Researcher: The target is a DUF1203 domain-containing protein from Lentzea, possibly a single domain of it: MRIHTVSPSDSFSDPGREYRASEPGVPLRCCLRKSLEAEPVWLFRYSPSSGKGPYAEVGPVFTHVDCPEAPSLDRLPVELLNNPRILRSYNAAGQIVDGEVAEPGSFDRAIAGLLNNPAIESVQVRSVSHGCFFFAVTRA

The starting design is a 72-residue minibinder: GREELIEEAKERLERELGRELSEIEYDYAKAMVIAKIKGYSPEEIEEIYEYVRVYAEKKGKMDFYYAILKLN

Modelled complex:
């Protein structure tokens, strides 16, 4: 699998971006770890689907204000997967193909199962309570 | 408490730099002080130093990075 993150530079596309000294434990989409208290972060609007039709969603994400380049990860970020998360699957046309809630300990199996369907181009991992985007997963 | 330690760090940094800290610089100093108080691992503290370095390089403020290293 290949994991896709949000760059701090993506914040420049949102004129409404906000600076914050972070509360502790905020999921940062640039490095896929939880923030330490007071770390400088951007809060901004982001769309992982790049505006592909009516199923594209725009929502809040946090990143560091500057972060070392975050390479594609080939291992799921355990720090963000200690809670149930939404797995939302998209095809190449940007349409939702499937959606499920996965539990801690089942994410590798659940995501691999979704990606075995060749119609699924990407799986978005999102918070349950607010649907906030964390990261996307594609086939390696 | 920790507010006093944060203010001491701010004063030491401003003395070293000969200028006032920006909002972001103050918050990095605050993050470092809190990390030490909470006993974060050396790896977690080094991550904060690395984020400070990347920020300082991009903003032409490497004086701040070197000053924050001296707080140890």
């Amino acid at each position: 699998m290949r994991i896709h993150t949000v760059s701090p530079s993506d914040s420049f596309s949102d004129p409404g971006r906000e600076y914050r000294a972070s509360e502790p434990g905020v999921p940062l989409r640039c490095c896929l770890r939880k923030s330490l208290e007071a770390e400088p972060v951007w809060l901004f609007r982001y769309s992982p689907s790049s505006g592909k039709g009516p199923y594209a969603e725009v929502g809040p994400v946090f990143t560091h204000v500057d972060c070392p380049e975050a390479p594609s990860l080939d291992r799921l970020p355990v720090e963000l997967l200690n809670n149930p998360r939404i797995l939302r699957s998209y095809n190449a046309a940007g349409q939702i193909v499937d959606g499920e809630v996965a539990e801690p300990g089942s994410f590798d199996r659940a995501i691999a199962g979704l990606l075995n369907n060749p119609a699924i181009e990407s799986v978005q991992v999102r918070s349950v309570s607010h649907g906030c985007f964390f990261f996307a997963v594609t086939r390696a | 408490g920790r507010e006093e330690l944060i203010e001491e760090a701010k004063e030491r940094l401003e003395r070293e730099l000969g200028r006032e800290l920006s909002e972001i610089e103050y918050d990095y100093a605050k993050a470092m002080v809190i990390a030490k108080i909470k006993g974060y691992s050396p790896e977690e503290i080094e991550e904060i130093y690395e984020y400070v370095r990347v920020y300082a390089e991009k903003k032409g403020k490497m004086d701040f990075y070197y000053a924050i290293l001296k707080l140890n």

How does it sit?

Modeller: Every structure and outcome here is a computed prediction, not a laboratory measurement. The binder's second helix lies across target Tyr19, Ala21 and the stretch from Glu37 to Pro40. Its third helix meets target Arg33, Leu36, His64 and the loop from Asp66 to Pro68.

Researcher: Evaluate the effect on affinity of arginine in place of Tyr51, with alanine in place of Val52.

Modeller: Predicted affinity increases greatly, and this mutant becomes the parent. In the third helix, Tyr51 hydrogen-bonds to target Arg33 and touches His64, Cys67 and Pro68. Arginine concentrates on His64, adding a hydrogen bond, while binder Val54 reaches target Asp66. A positive charge plausibly suits this acidic neighborhood. Position 52 has no steady contact either way, but the mutations' effects cannot be separated.

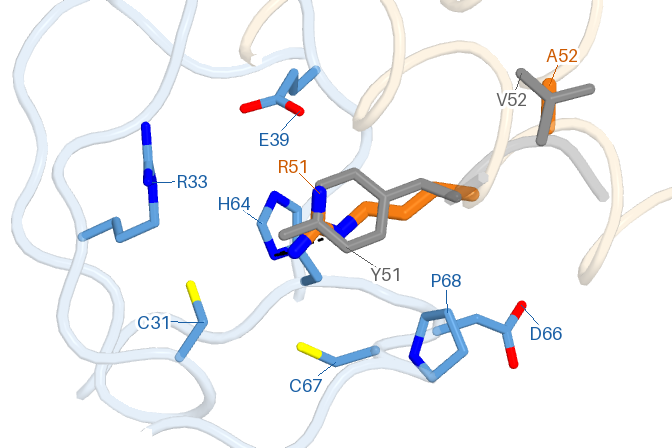
Arginine and alanine in place of Tyr51 and Val52, with old side chains gray, new ones orange and target residues, including Arg33, His64 and Pro68, blue. Here and below, any dashes link polar atoms that lie close in one sampled model; a bond that most other predictions lack is treated as absent in the text.

Researcher: Does histidine in place of Asp27 improve complementarity?

Modeller: No, predicted binding worsens sharply. Asp27, in the second helix, hydrogen-bonds to target Tyr19 and rests against Ala21. With histidine, the binder cannot be placed reliably; perhaps the ring fits poorly there.

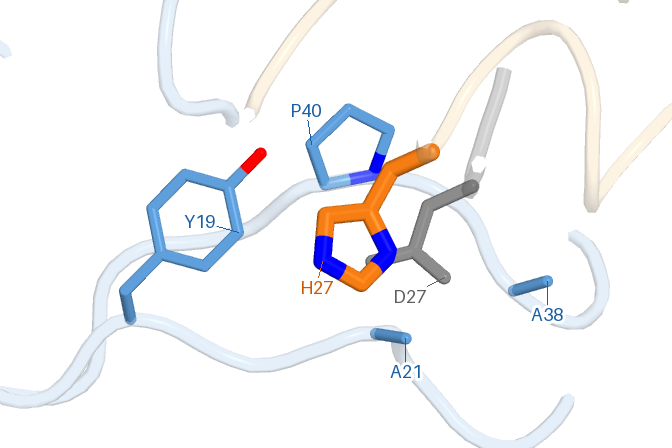
Histidine in place of Asp27, near target Tyr19 and Ala21.

Researcher: What's the likely effect of glycine in place of Asp27?

Modeller: Likely a large loss in binding. Glycine cannot supply the side-chain hydrogen bond and only grazes target Tyr19, Ala38 and Pro40. Binder Glu50 also leaves target Pro68. Glycine may loosen the helix too.

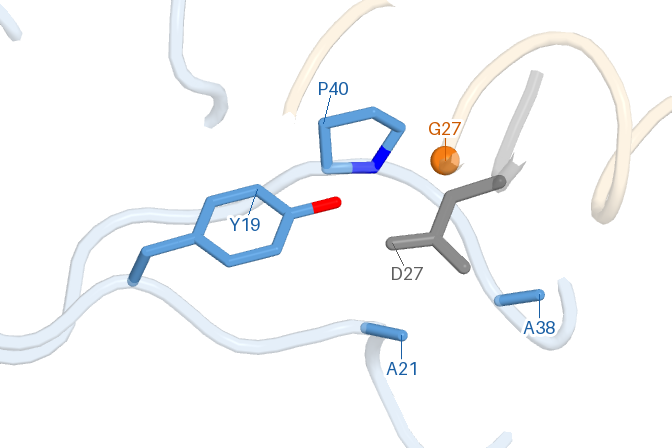
Glycine in place of Asp27, near target Tyr19, Ala38 and Pro40.

Researcher: Evaluate asparagine in place of both Asp27 and Glu50.

Modeller: Predicted affinity decreases greatly. Asn27 keeps the contacts with target Tyr19 and Ala21, while Asn50, in the third helix, almost loses Pro68, which binder Arg51 now touches. Either lost charge, or the shorter reach at 50, could be responsible.

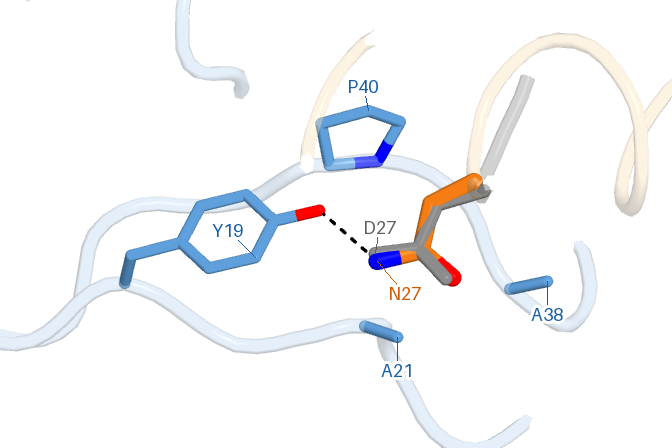
Asparagine in place of Asp27, near target Tyr19 and Ala21.

Researcher: Does glutamate in place of Lys58 improve the fit?

Modeller: No, predicted binding worsens. Lys58, in the third helix, forms a salt bridge with target Asp66. Glutamate puts like charges together, probably turning attraction into repulsion.

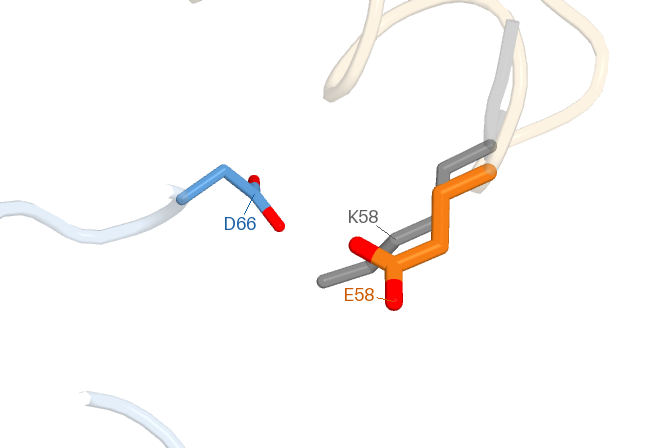
Glutamate in place of Lys58, near target Asp66.

Researcher: What's the likely effect of aspartate in place of Glu23?

Modeller: Likely a loss in binding. Glu23, in the second helix, lies against target Tyr19, which the shorter aspartate scarcely reaches. Yet a like-charge pairing of binder Glu47 with target Glu69 also disappears, so the contacts leave the cause unsettled.

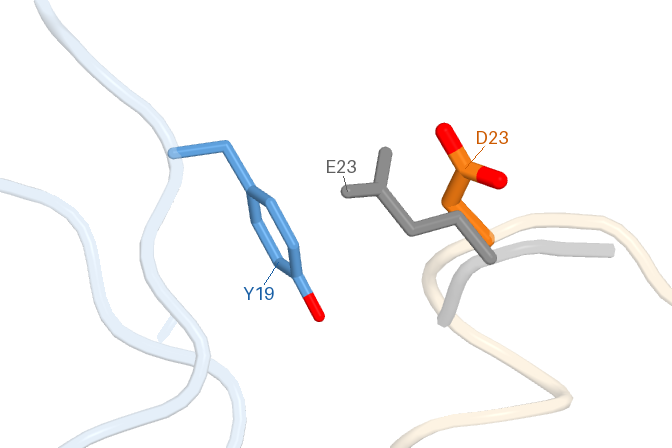
Aspartate in place of Glu23, near target Tyr19.

Researcher: Evaluate alanine in place of Asp27.

Modeller: Predicted affinity decreases greatly, and no dependable binding position emerges. Alanine is small and favors helices, so bulk and flexibility cannot explain every loss here. Aspartate's polar grip on target Tyr19 probably matters.

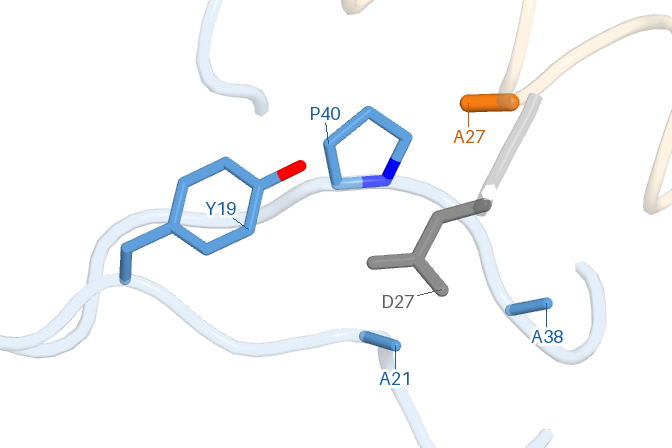
Alanine in place of Asp27, near target Tyr19 and Ala21.

Researcher: Does lysine in place of Ile34 improve complementarity?

Modeller: No, predicted binding worsens sharply. Ile34, in the second helix, presses against target Glu37. Lysine keeps that contact and adds a salt bridge, but binder Arg2 loses its own bridge to Glu37. The positive side chains may be competing for one partner.

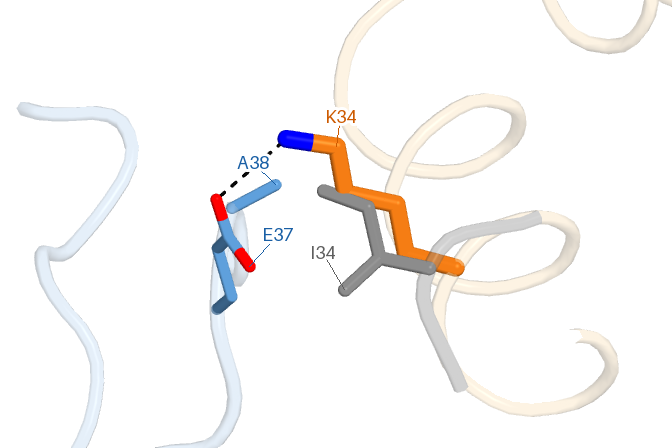
Lysine in place of Ile34, near target Glu37 and Ala38.

Researcher: What's the likely effect of arginine in place of Ile34?

Modeller: Likely a large loss in binding. The binder's placement becomes uncertain, leaving no new contacts to interpret. As with lysine, extra positive charge seems a poor exchange for isoleucine's nonpolar contact with target Glu37.

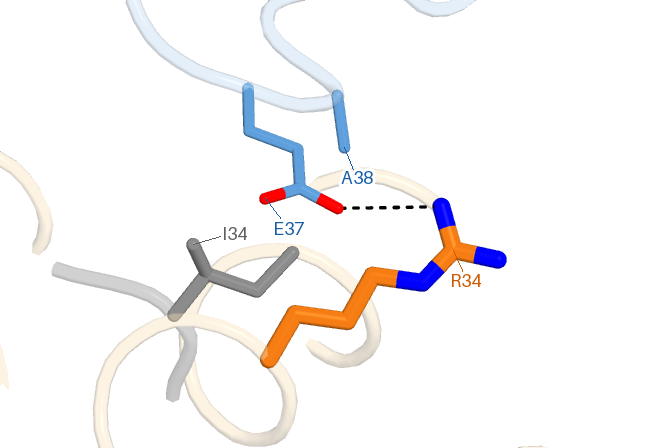
Arginine in place of Ile34, near target Glu37 and Ala38.

Researcher: Evaluate lysine in place of Tyr28.

Modeller: Predicted affinity decreases greatly. Tyr28, in the second helix, sits against target Pro40, and the mutant has no trustworthy docked arrangement. Aromatic rings pair well with proline, and flexible, charged lysine presumably cannot supply that surface.

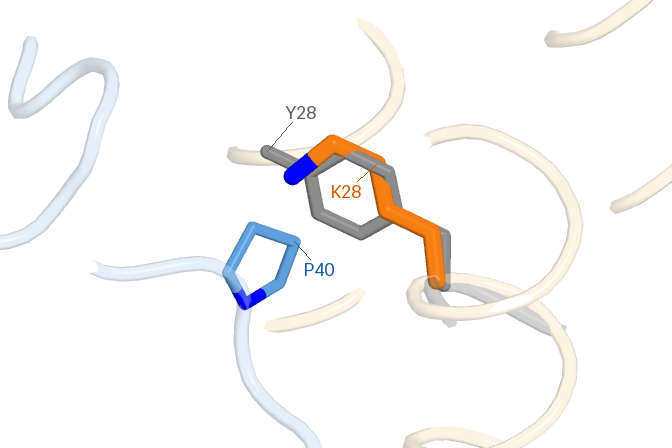
Lysine in place of Tyr28, overlaid on the parent's pose near target Pro40.

Researcher: Does valine in place of Tyr40 improve the fit?

Modeller: Yes, predicted binding improves, and this mutant is the new parent. Tyr40, in the loop between the second and third helices, leans on target Leu36. Valine only brushes it, while binder Ile24 gains contact with target Val65. The smaller side chain may let the binder settle differently.

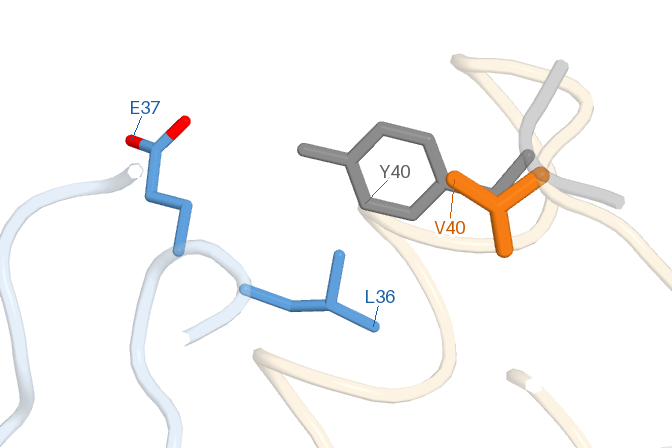
Valine in place of Tyr40, near target Leu36 and Glu37.

Researcher: On this parent, what's the likely effect of lysine in place of Ile34?

Modeller: Likely a loss in binding, so isoleucine stays. Lysine again touches and bridges to target Glu37, but now binder Arg2 and Lys38 both lose their bridges to it, consistent with competition.

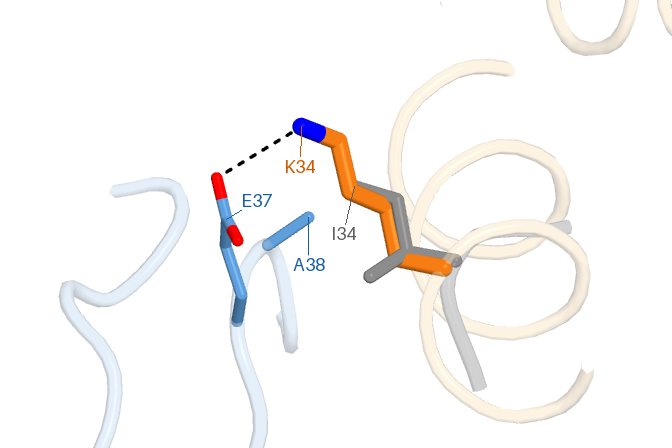
Lysine in place of Ile34, near target Glu37 and Ala38.

Researcher: Evaluate isoleucine in place of Glu50, with aspartate in place of Lys58.

Modeller: Predicted affinity decreases greatly. The binder shifts, position 50 leaves target Pro68, and position 58 leaves Asp66, with neither finding a steady partner. Binder Arg51 also loses a salt bridge to target Glu39. The charge reversal at 58 is a plausible contributor, though the blame cannot be divided.

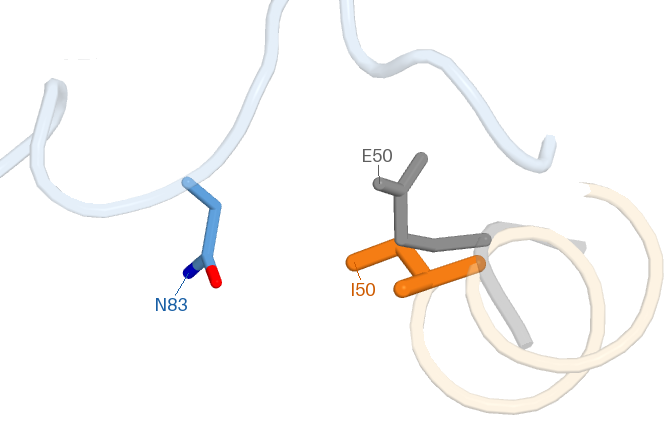
Isoleucine in place of Glu50, with the parent overlaid on the new pose near target Asn83.

Researcher: Does valine in place of Asp27 improve complementarity?

Modeller: No, predicted binding worsens sharply, and the binder's position is unresolved. Valine is close to aspartate in size but its side chain cannot hydrogen-bond to target Tyr19, suggesting that filling the space is insufficient.

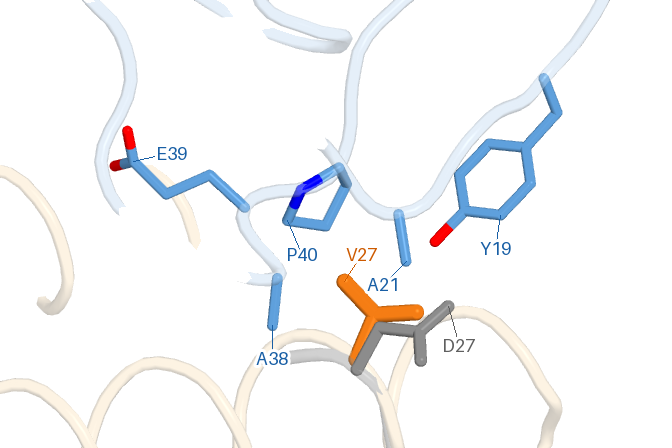
Valine in place of Asp27, overlaid on the parent's pose near target Tyr19 and Ala21.

Researcher: What's the likely effect of phenylalanine in place of Glu47?

Modeller: Likely a gain in binding, and this mutant is carried forward as the parent. Glu47, in the third helix, forms a salt bridge with target Arg33. Phenylalanine instead lies against both Arg33 and Glu69, and binder Arg51 gains contact with target Pro68. The ring may suit these long side chains while removing a negative charge near Glu69.

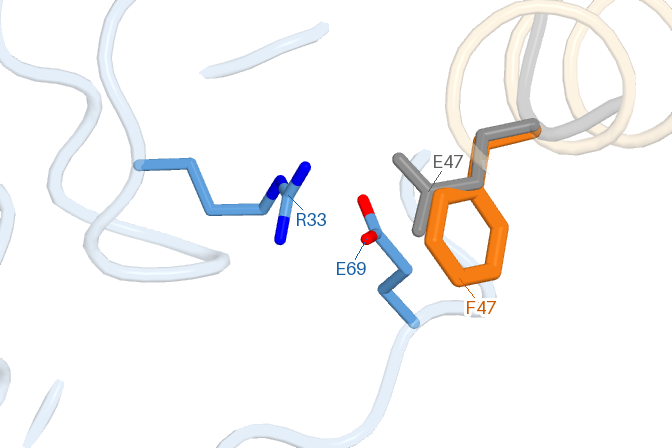
Phenylalanine in place of Glu47, near target Arg33 and Glu69.

Researcher: Evaluate isoleucine in place of Lys58.

Modeller: Predicted affinity decreases greatly. The bridge to target Asp66 goes, and nothing replaces it. Binder Ile24, Phe47 and Arg51 also lose contact with target Val65, Glu69 and Pro68, respectively. Since a neutral replacement also costs, lysine's attraction itself seems important.

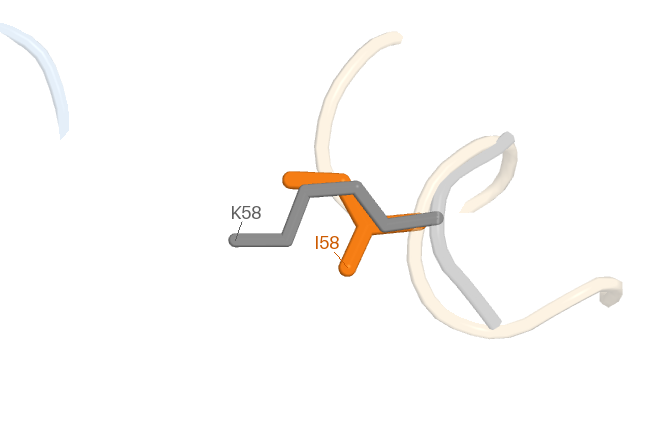
Isoleucine in place of Lys58, with the parent overlaid on the new pose and no target residue close enough to draw.

Researcher: Does threonine in place of Glu23 improve the fit?

Modeller: No, predicted binding is essentially unchanged, and the parent stays. Threonine makes only faint contact with target Tyr19, just as aspartate does, so that thinner contact alone does not explain aspartate's loss.

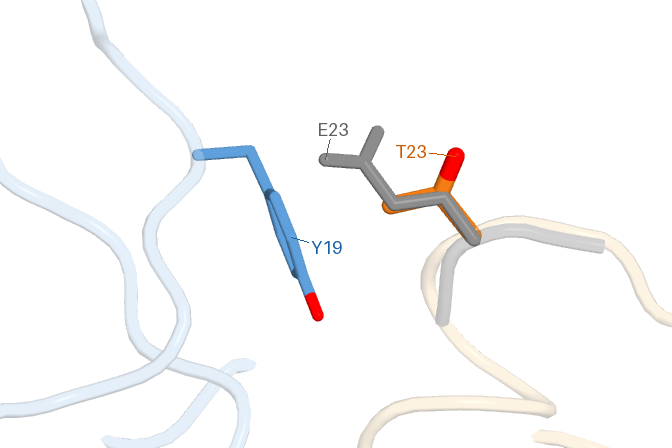
Threonine in place of Glu23, near target Tyr19.

Researcher: Which design is best overall?

Modeller: The one carrying Val40, Phe47, Arg51 and Ala52. It is predicted to bind far better than the start, with a confidently modelled interface. Its sequence is: GREELIEEAKERLERELGRELSEIEYDYAKAMVIAKIKGVSPEEIEFIYERARVYAEKKGKMDFYYAILKLN

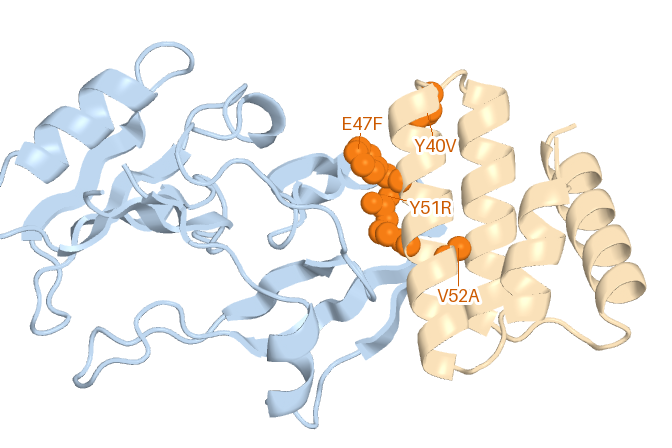
The final complex, with the target pale blue, the binder pale orange and side chains that differ from the start as orange spheres.

Researcher: What does this target want from a binder?

Modeller: On the second helix, the predictions favor aspartate at 27 to hydrogen-bond with target Tyr19, aromatic tyrosine at 28 against Pro40, and nonpolar isoleucine at 34 against Glu37, leaving that residue's charge to binder Arg2 and Lys38. In the following loop, they prefer small valine to tyrosine at 40, beside target Leu36.

On the third helix, they favor a ring at 47 against target Arg33 and Glu69, and lysine at 58 for Asp66. Arginine at 51, introduced together with Ala52, ends up hydrogen-bonding to target His64 and bridging to Glu39 and Glu69. Meanwhile, binder Glu44 pairs with target Arg33.

The predictions argue against replacing binder Asp27, putting lysine at 28, adding positive charge at 34, or removing it at 58. Position 23 tolerates threonine but fares worse with aspartate. A new salt bridge is no guarantee of a gain here, especially when it displaces existing ones.